User: What surface does this minibinder cover on its target, an ArsR family transcriptional regulator from Roseospira?

Target: MIDAKDAKEVAAQEQRLLILRALMDTPAREMNDGMARTALDFRGHRLGIDRVRILLSWLRDARCVEIEDLGQYWVARLTPLGAEVVRAQTVLPGVAHPQDVR

Starting binder: SEEEELIKIMRKAFKNGNPDFDPETMDKIFLIAYEFALENEDQVDEEIRELLRQLFRLSPNDPGYEEFKKLLKRLFKKILEIIQR

The two are predicted to dock like this:
Amino acid sequence: MIDAKDAKEVAAQEQRLLILRALMDTPAREMNDGMARTALDFRGHRLGIDRVRILLSWLRDARCVEIEDLGQYWVARLTPLGAEVVRAQTVLPGVAHPQDVR
Amino acid sequence: SEEEELIKIMRKAFKNGNPDFDPETMDKIFLIAYEFALENEDQVDEEIRELLRQLFRLSPNDPGYEEFKKLLKRLFKKILEIIQR
């Protein structure tokens, strides 16, 4: 039986990957936090902006994104390391493996 | 079809001449238009690419609402040109 805490962490790891994928697909590899929230919603992850910012902060601390704080919103940008994670060129504990997430 | 759904969404969104969307609706309309652009990448020109780049950085929240709306309308016009080919 999957513990509720484990299921929550599995979902967070998936959400982190989905954010990186969304960034990879943008023309300049950047996206505002509200758009990241909406991109997650399209994949079945309905989250408030505060939860999305927690995911983004985790990714920044792991050096997979950079964050520009513009006061009323953030802009996240994919780093070379974040791109490697999306391409499965490196494994990062805390981010779901790309082959495990559609 | 996906094209018909995009046209319906954009017509509904701009039906009143001065549409009043909440930011979440604006983001959803934009992401639907973006998915269309990805599926038709061979028809995406430099102007569409620049509009996408700018829209991904802007927030439809105030004070960015009017600029986001302006750029989204321009993007929609370009997408209609692709659909009508």

Advisor: It covers a helical face formed by the target's Met35, Thr38, Ala39, Asp41 and Phe42, the neighbouring stretch from Asp25 to Asn32, and a patch of strand and loop bearing Glu68, Tyr73 and Val75. The binder meets this surface mainly with its second and third helices and the loop after the third. All structures and changes in binding here are computed, not measured.

User: With the starting binder as the working design, what does changing its phenylalanine 56 to histidine do?

Advisor: The modelled interaction gets weaker. In helix 3, Phe56 nestles against the target's Thr26, Pro27, Met31 and Met35, while its backbone hydrogen bonds to Asn32. The histidine variant cannot be placed reliably on the target, which suggests that this largely nonpolar site suits a larger, less polar ring.

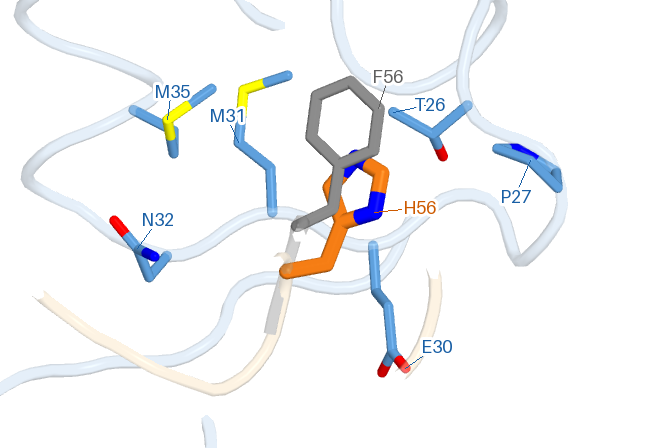
Phenylalanine 56 to histidine near target Thr26, Pro27, Met31 and Met35, with the old side chain gray, the new one orange and target residues blue. Throughout, dashed lines are the polar contacts of just the one model drawn; the discussion ignores those that don't recur across predictions.

User: What about arginine 57 to glutamate?

Advisor: This weakens the modelled interaction. Arg57, in helix 3, lies against the target's Val75 and forms salt bridges with its Glu30 and Glu68. The variant's position is uncertain, but putting a negative charge beside two glutamates probably turns attraction into repulsion.

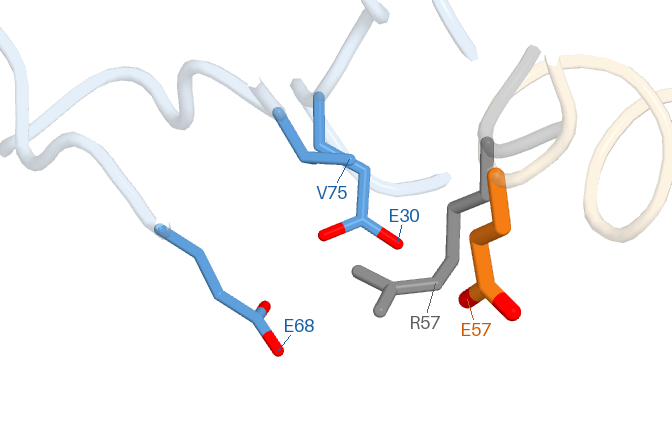
Arginine 57 to glutamate, with the variant overlaid on the earlier pose beside target Glu30, Glu68 and Val75.

User: How does tyrosine 34 to asparagine fare?

Advisor: The modelled interaction gets much stronger, and this variant becomes the working design. Both residues hydrogen bond from helix 2 to the backbone of the target's Asp25, but the binder's Leu38 now rests against Asp25 too. The smaller side chain may let the helix settle closer while keeping the bond.

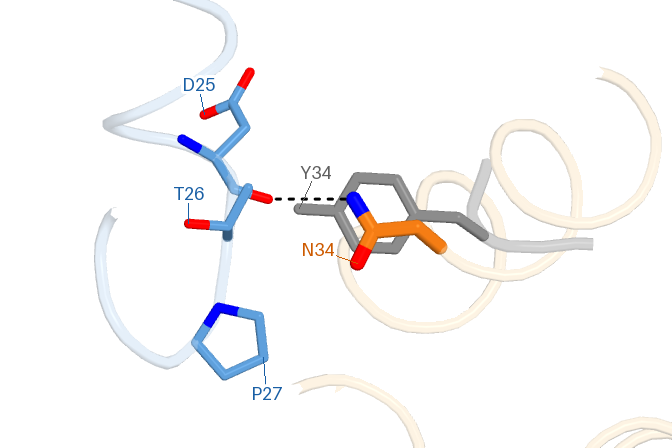
Tyrosine 34 to asparagine beside target Asp25, Thr26 and Pro27.

User: And leucine 38 to arginine?

Advisor: The modelled interaction is about the same, so Leu38 stays. Arginine keeps the contact from helix 2 to the target's Asp25 and adds a salt bridge. Pairing charges means stripping some water from both, which may cancel the benefit.

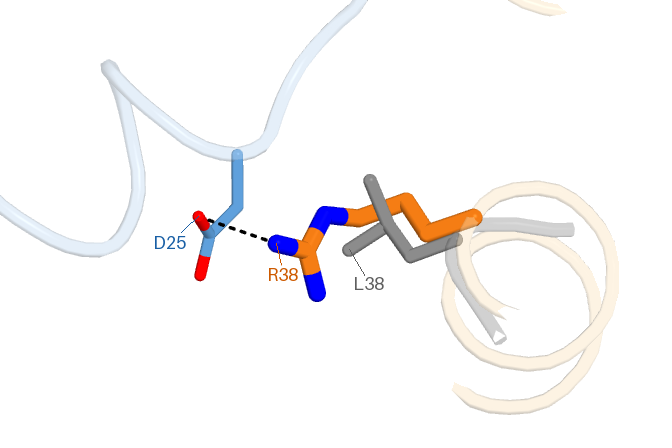
Leucine 38 to arginine beside target Asp25.

User: What happens with leucine 55 to glutamine?

Advisor: A much weaker modelled interaction results. Leu55, in helix 3, only grazes the target's Asn32 and Met35, and glutamine makes no lasting contact. Yet the binder shifts: its Leu52 leaves target Pro27, its Phe68 leaves target Met35, and its Arg57 loses a backbone hydrogen bond to target Tyr73. Leucine probably supports the packing that positions these residues.

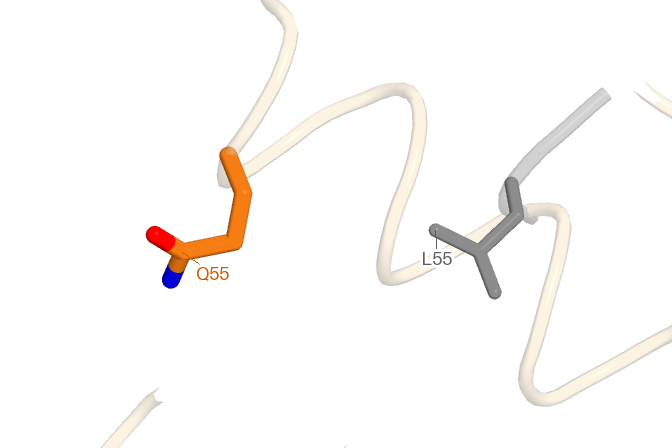
Leucine 55 to glutamine, with the old binder overlaid on the new pose and no target residue near enough to draw.

User: What does leucine 31 to threonine do?

Advisor: It makes the modelled interaction far weaker. Leu31 reaches from helix 2 to the target's Met35, Thr38, Ala39 and Phe42. With threonine, no dependable arrangement of the complex emerges. A short, polar side chain probably cannot fill that space, and it is also less suited to a helix.

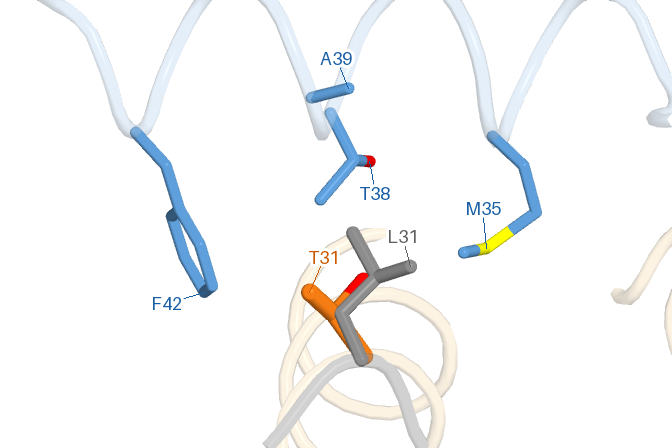
Leucine 31 to threonine among target Met35, Thr38, Ala39 and Phe42.

User: How about aspartate 62 to glycine?

Advisor: The modelled interaction weakens. Asp62, in the loop after helix 3, just brushes the target's Gln72 and Tyr73, and glycine has no consistent contact. Such faint contacts explain little, though glycine may loosen the loop.

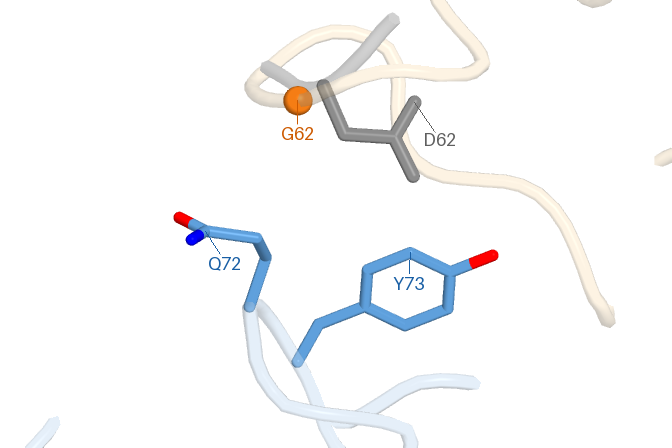
Aspartate 62 to glycine near target Gln72 and Tyr73.

User: And serine 59 to proline, in the same loop?

Advisor: Here the modelled interaction gets stronger, and Pro59 joins Asn34 in the working design. Proline leans on the target's Tyr73 as serine does, and the binder's Pro60 now meets that ring as well. Binder Leu31 loses touch with target Phe42, and binder Arg57 loses its backbone hydrogen bond to Tyr73. A stiffer loop lying against the ring may outweigh those losses.

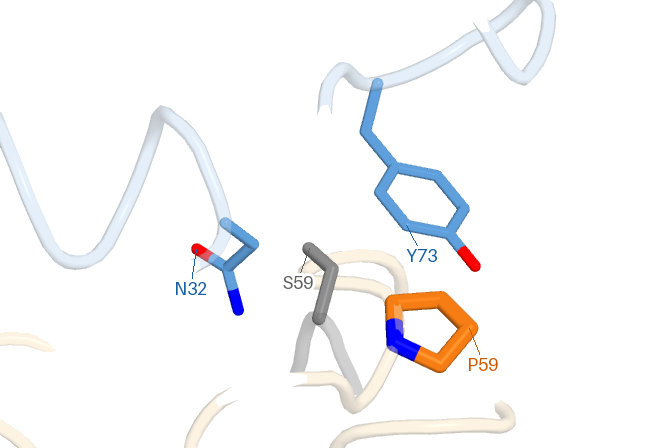
Serine 59 to proline beside target Asn32 and Tyr73.

User: What comes of leucine 52 to isoleucine?

Advisor: The modelled interaction is essentially unchanged, and Leu52 is kept. Either side chain reaches from helix 3 to the target's Pro27, so this contact seems to tolerate both nonpolar shapes.

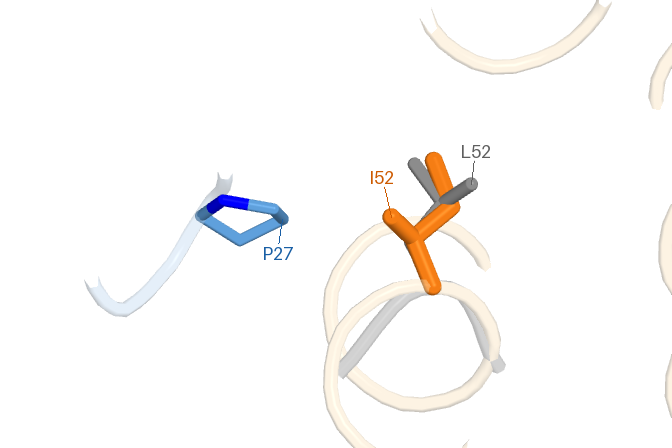
Leucine 52 to isoleucine beside target Pro27.

User: What about aspartate 27 to glutamine?

Advisor: It leaves the modelled interaction about level and is not carried forward. In helix 2, both residues sit against the target's Met35 and Thr38. Glutamine adds a hydrogen bond to Thr38, but binder Pro60 parts from target Tyr73, and the two changes may offset each other.

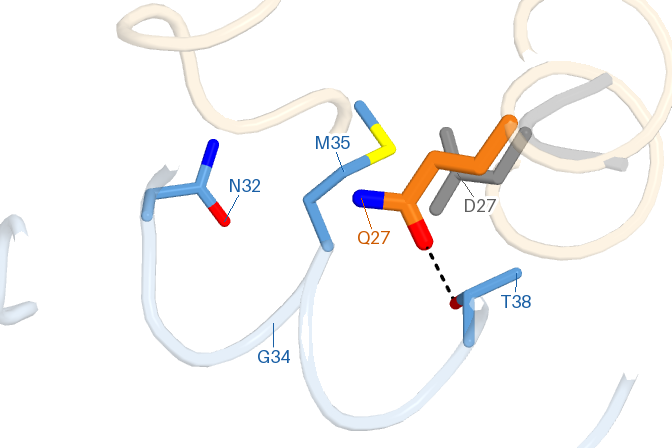
Aspartate 27 to glutamine near target Asn32, Gly34, Met35 and Thr38.

User: How does leucine 52 to histidine turn out?

Advisor: The modelled interaction becomes weaker. Histidine still touches the target's Pro27, so the contacts alone do not explain it. Since leucine and isoleucine fare alike, the proline ring probably favors a nonpolar partner.

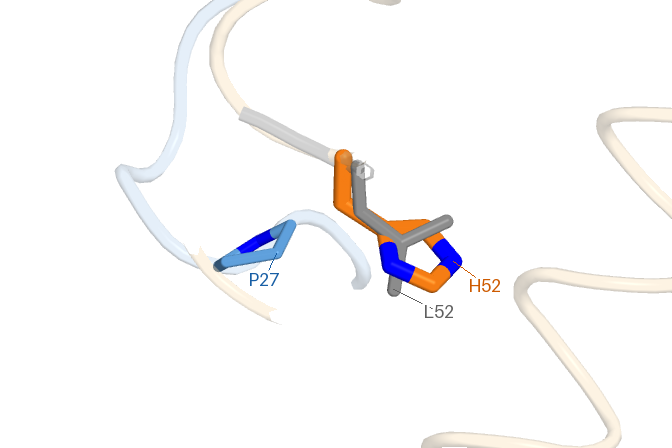
Leucine 52 to histidine beside target Pro27.

User: And leucine 38 to lysine?

Advisor: There is no real change in the modelled interaction, and the working design keeps leucine. Like arginine, lysine stays against the target's Asp25 and adds a salt bridge, with no clear predicted benefit.

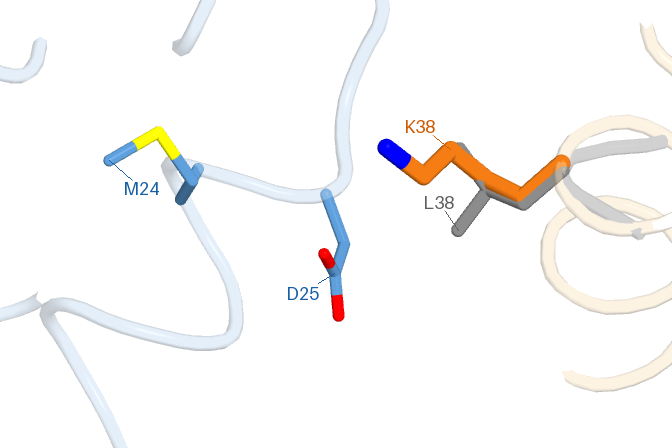
Leucine 38 to lysine beside target Met24 and Asp25.

User: What does arginine 53 to aspartate do?

Advisor: The modelled interaction holds roughly steady, so Arg53 remains. From helix 3, arginine lies against the target's Pro27 and Ala28, whereas aspartate hydrogen bonds to the Ala28 backbone. One contact appears to substitute for the other despite the reversed charge.

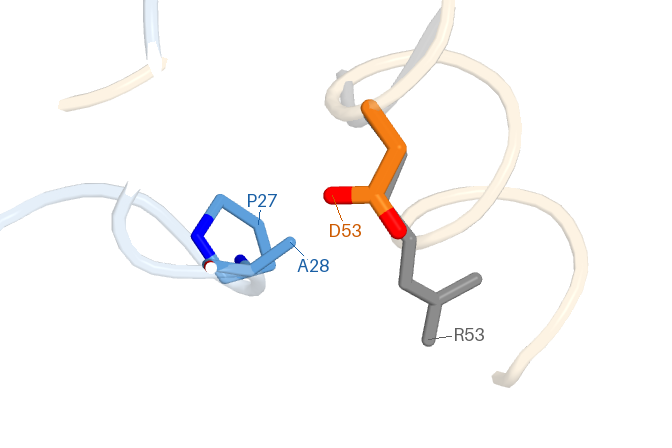
Arginine 53 to aspartate beside target Pro27 and Ala28.

User: What happens with aspartate 27 to asparagine?

Advisor: This strengthens the modelled interaction, and Asn27 enters the working design. It keeps the contacts with the target's Met35 and Thr38 and adds a hydrogen bond to Thr38, which the binder's Lys28 now touches too. Glutamine also removes the charge and bonds to Thr38, without a gain, so asparagine's shorter reach probably matters.

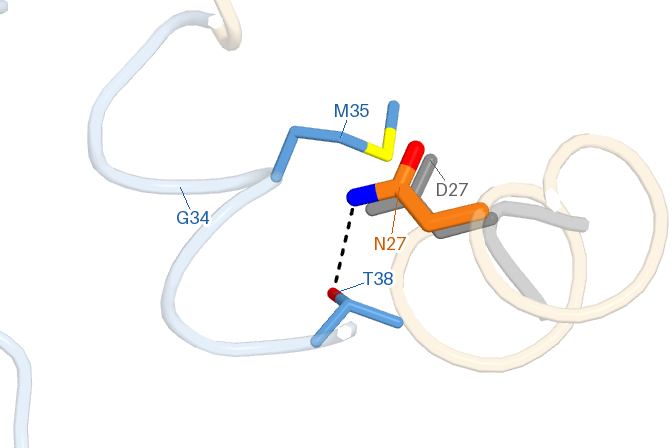
Aspartate 27 to asparagine near target Gly34, Met35 and Thr38.

User: How about arginine 57 to tryptophan?

Advisor: With this edit the modelled interaction gets weaker. Tryptophan lies against the target's Glu30, Leu70 and Val75 and makes a backbone hydrogen bond to its Asn32, but the salt bridges to Glu30 and Glu68 are gone. Binder Lys28 also leaves target Phe42, and binder Arg53 leaves target Pro27. Together with the glutamate variant, this suggests that positive charge matters here.

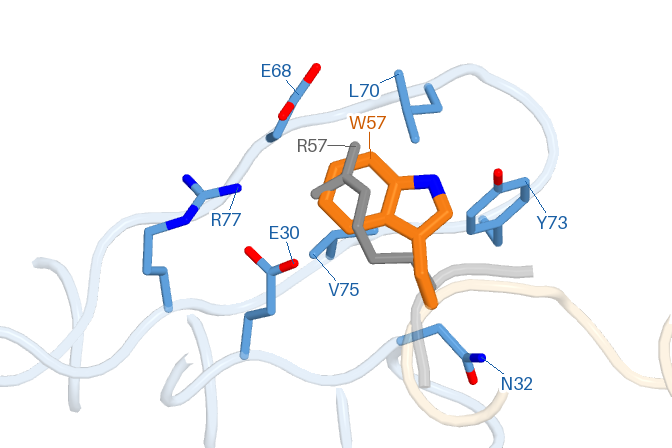
Arginine 57 to tryptophan among target Glu30, Asn32, Glu68, Leu70 and Val75.

User: And proline 59 to isoleucine?

Advisor: The modelled interaction comes out weaker, so Pro59 stays. Both residues touch the target's Tyr73, leaving no explanation in the contacts. As proline outdoes both serine and isoleucine, its restraint on the loop's backbone is a likelier advantage than nonpolar bulk.

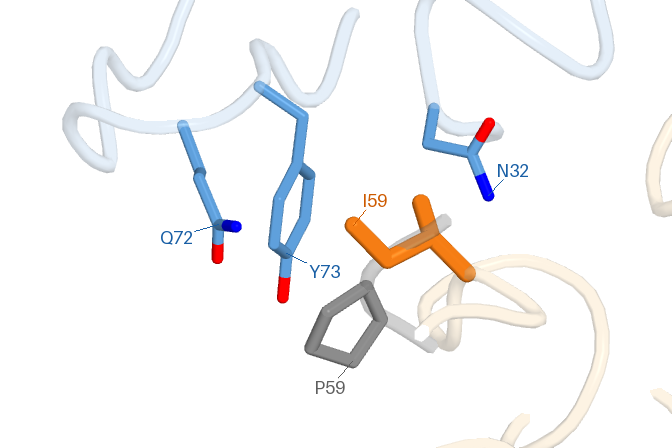
Proline 59 to isoleucine near target Asn32, Gln72 and Tyr73.

User: Which design is best overall?

Advisor: It is the one carrying tyrosine 34 to asparagine, serine 59 to proline and aspartate 27 to asparagine. Its modelled interaction is much stronger than the starting binder's, and its interface is predicted with confidence.

Its sequence is: SEEEELIKIMRKAFKNGNPDFDPETMNKIFLIANEFALENEDQVDEEIRELLRQLFRLPPNDPGYEEFKKLLKRLFKKILEIIQR

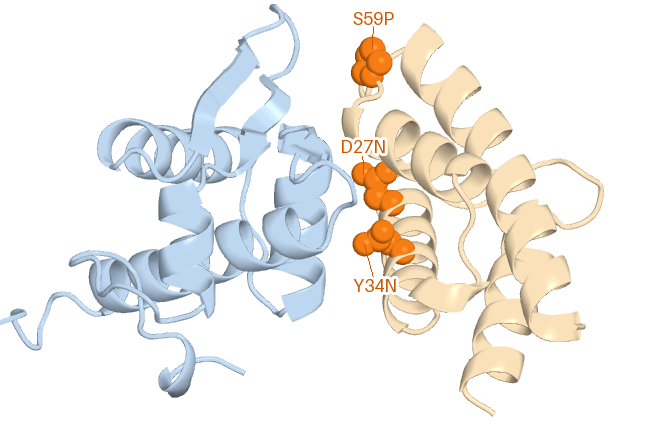
The whole final complex, with the target pale blue, the binder pale orange and the side chains that differ from the start as orange spheres.

User: What does this target want from a binder?

Advisor: The predictions favor a nonpolar centre: binder Leu31 against the target helix bearing Met35, binder Phe56 among target Pro27, Met31 and Met35, and leucine or isoleucine at binder position 52 over target Pro27. They also favor keeping the binder's Leu55, which seems to support this centre while hardly meeting the target.

Around it, they favor arginine at binder position 57 facing target Glu30 and Glu68, and proline at binder position 59 against target Tyr73. Asparagine, a short neutral amide, does best among the residues tried at binder positions 27 and 34, bonding to target Thr38 and the Asp25 backbone respectively.

The predictions argue against polar replacements at binder positions 31, 52, 55 and 56, losing the positive charge at 57, isoleucine at 59 and glycine at 62. Binder positions 38 and 53 tolerate the edits tried, and an added salt bridge or hydrogen bond does not by itself ensure a stronger modelled interaction.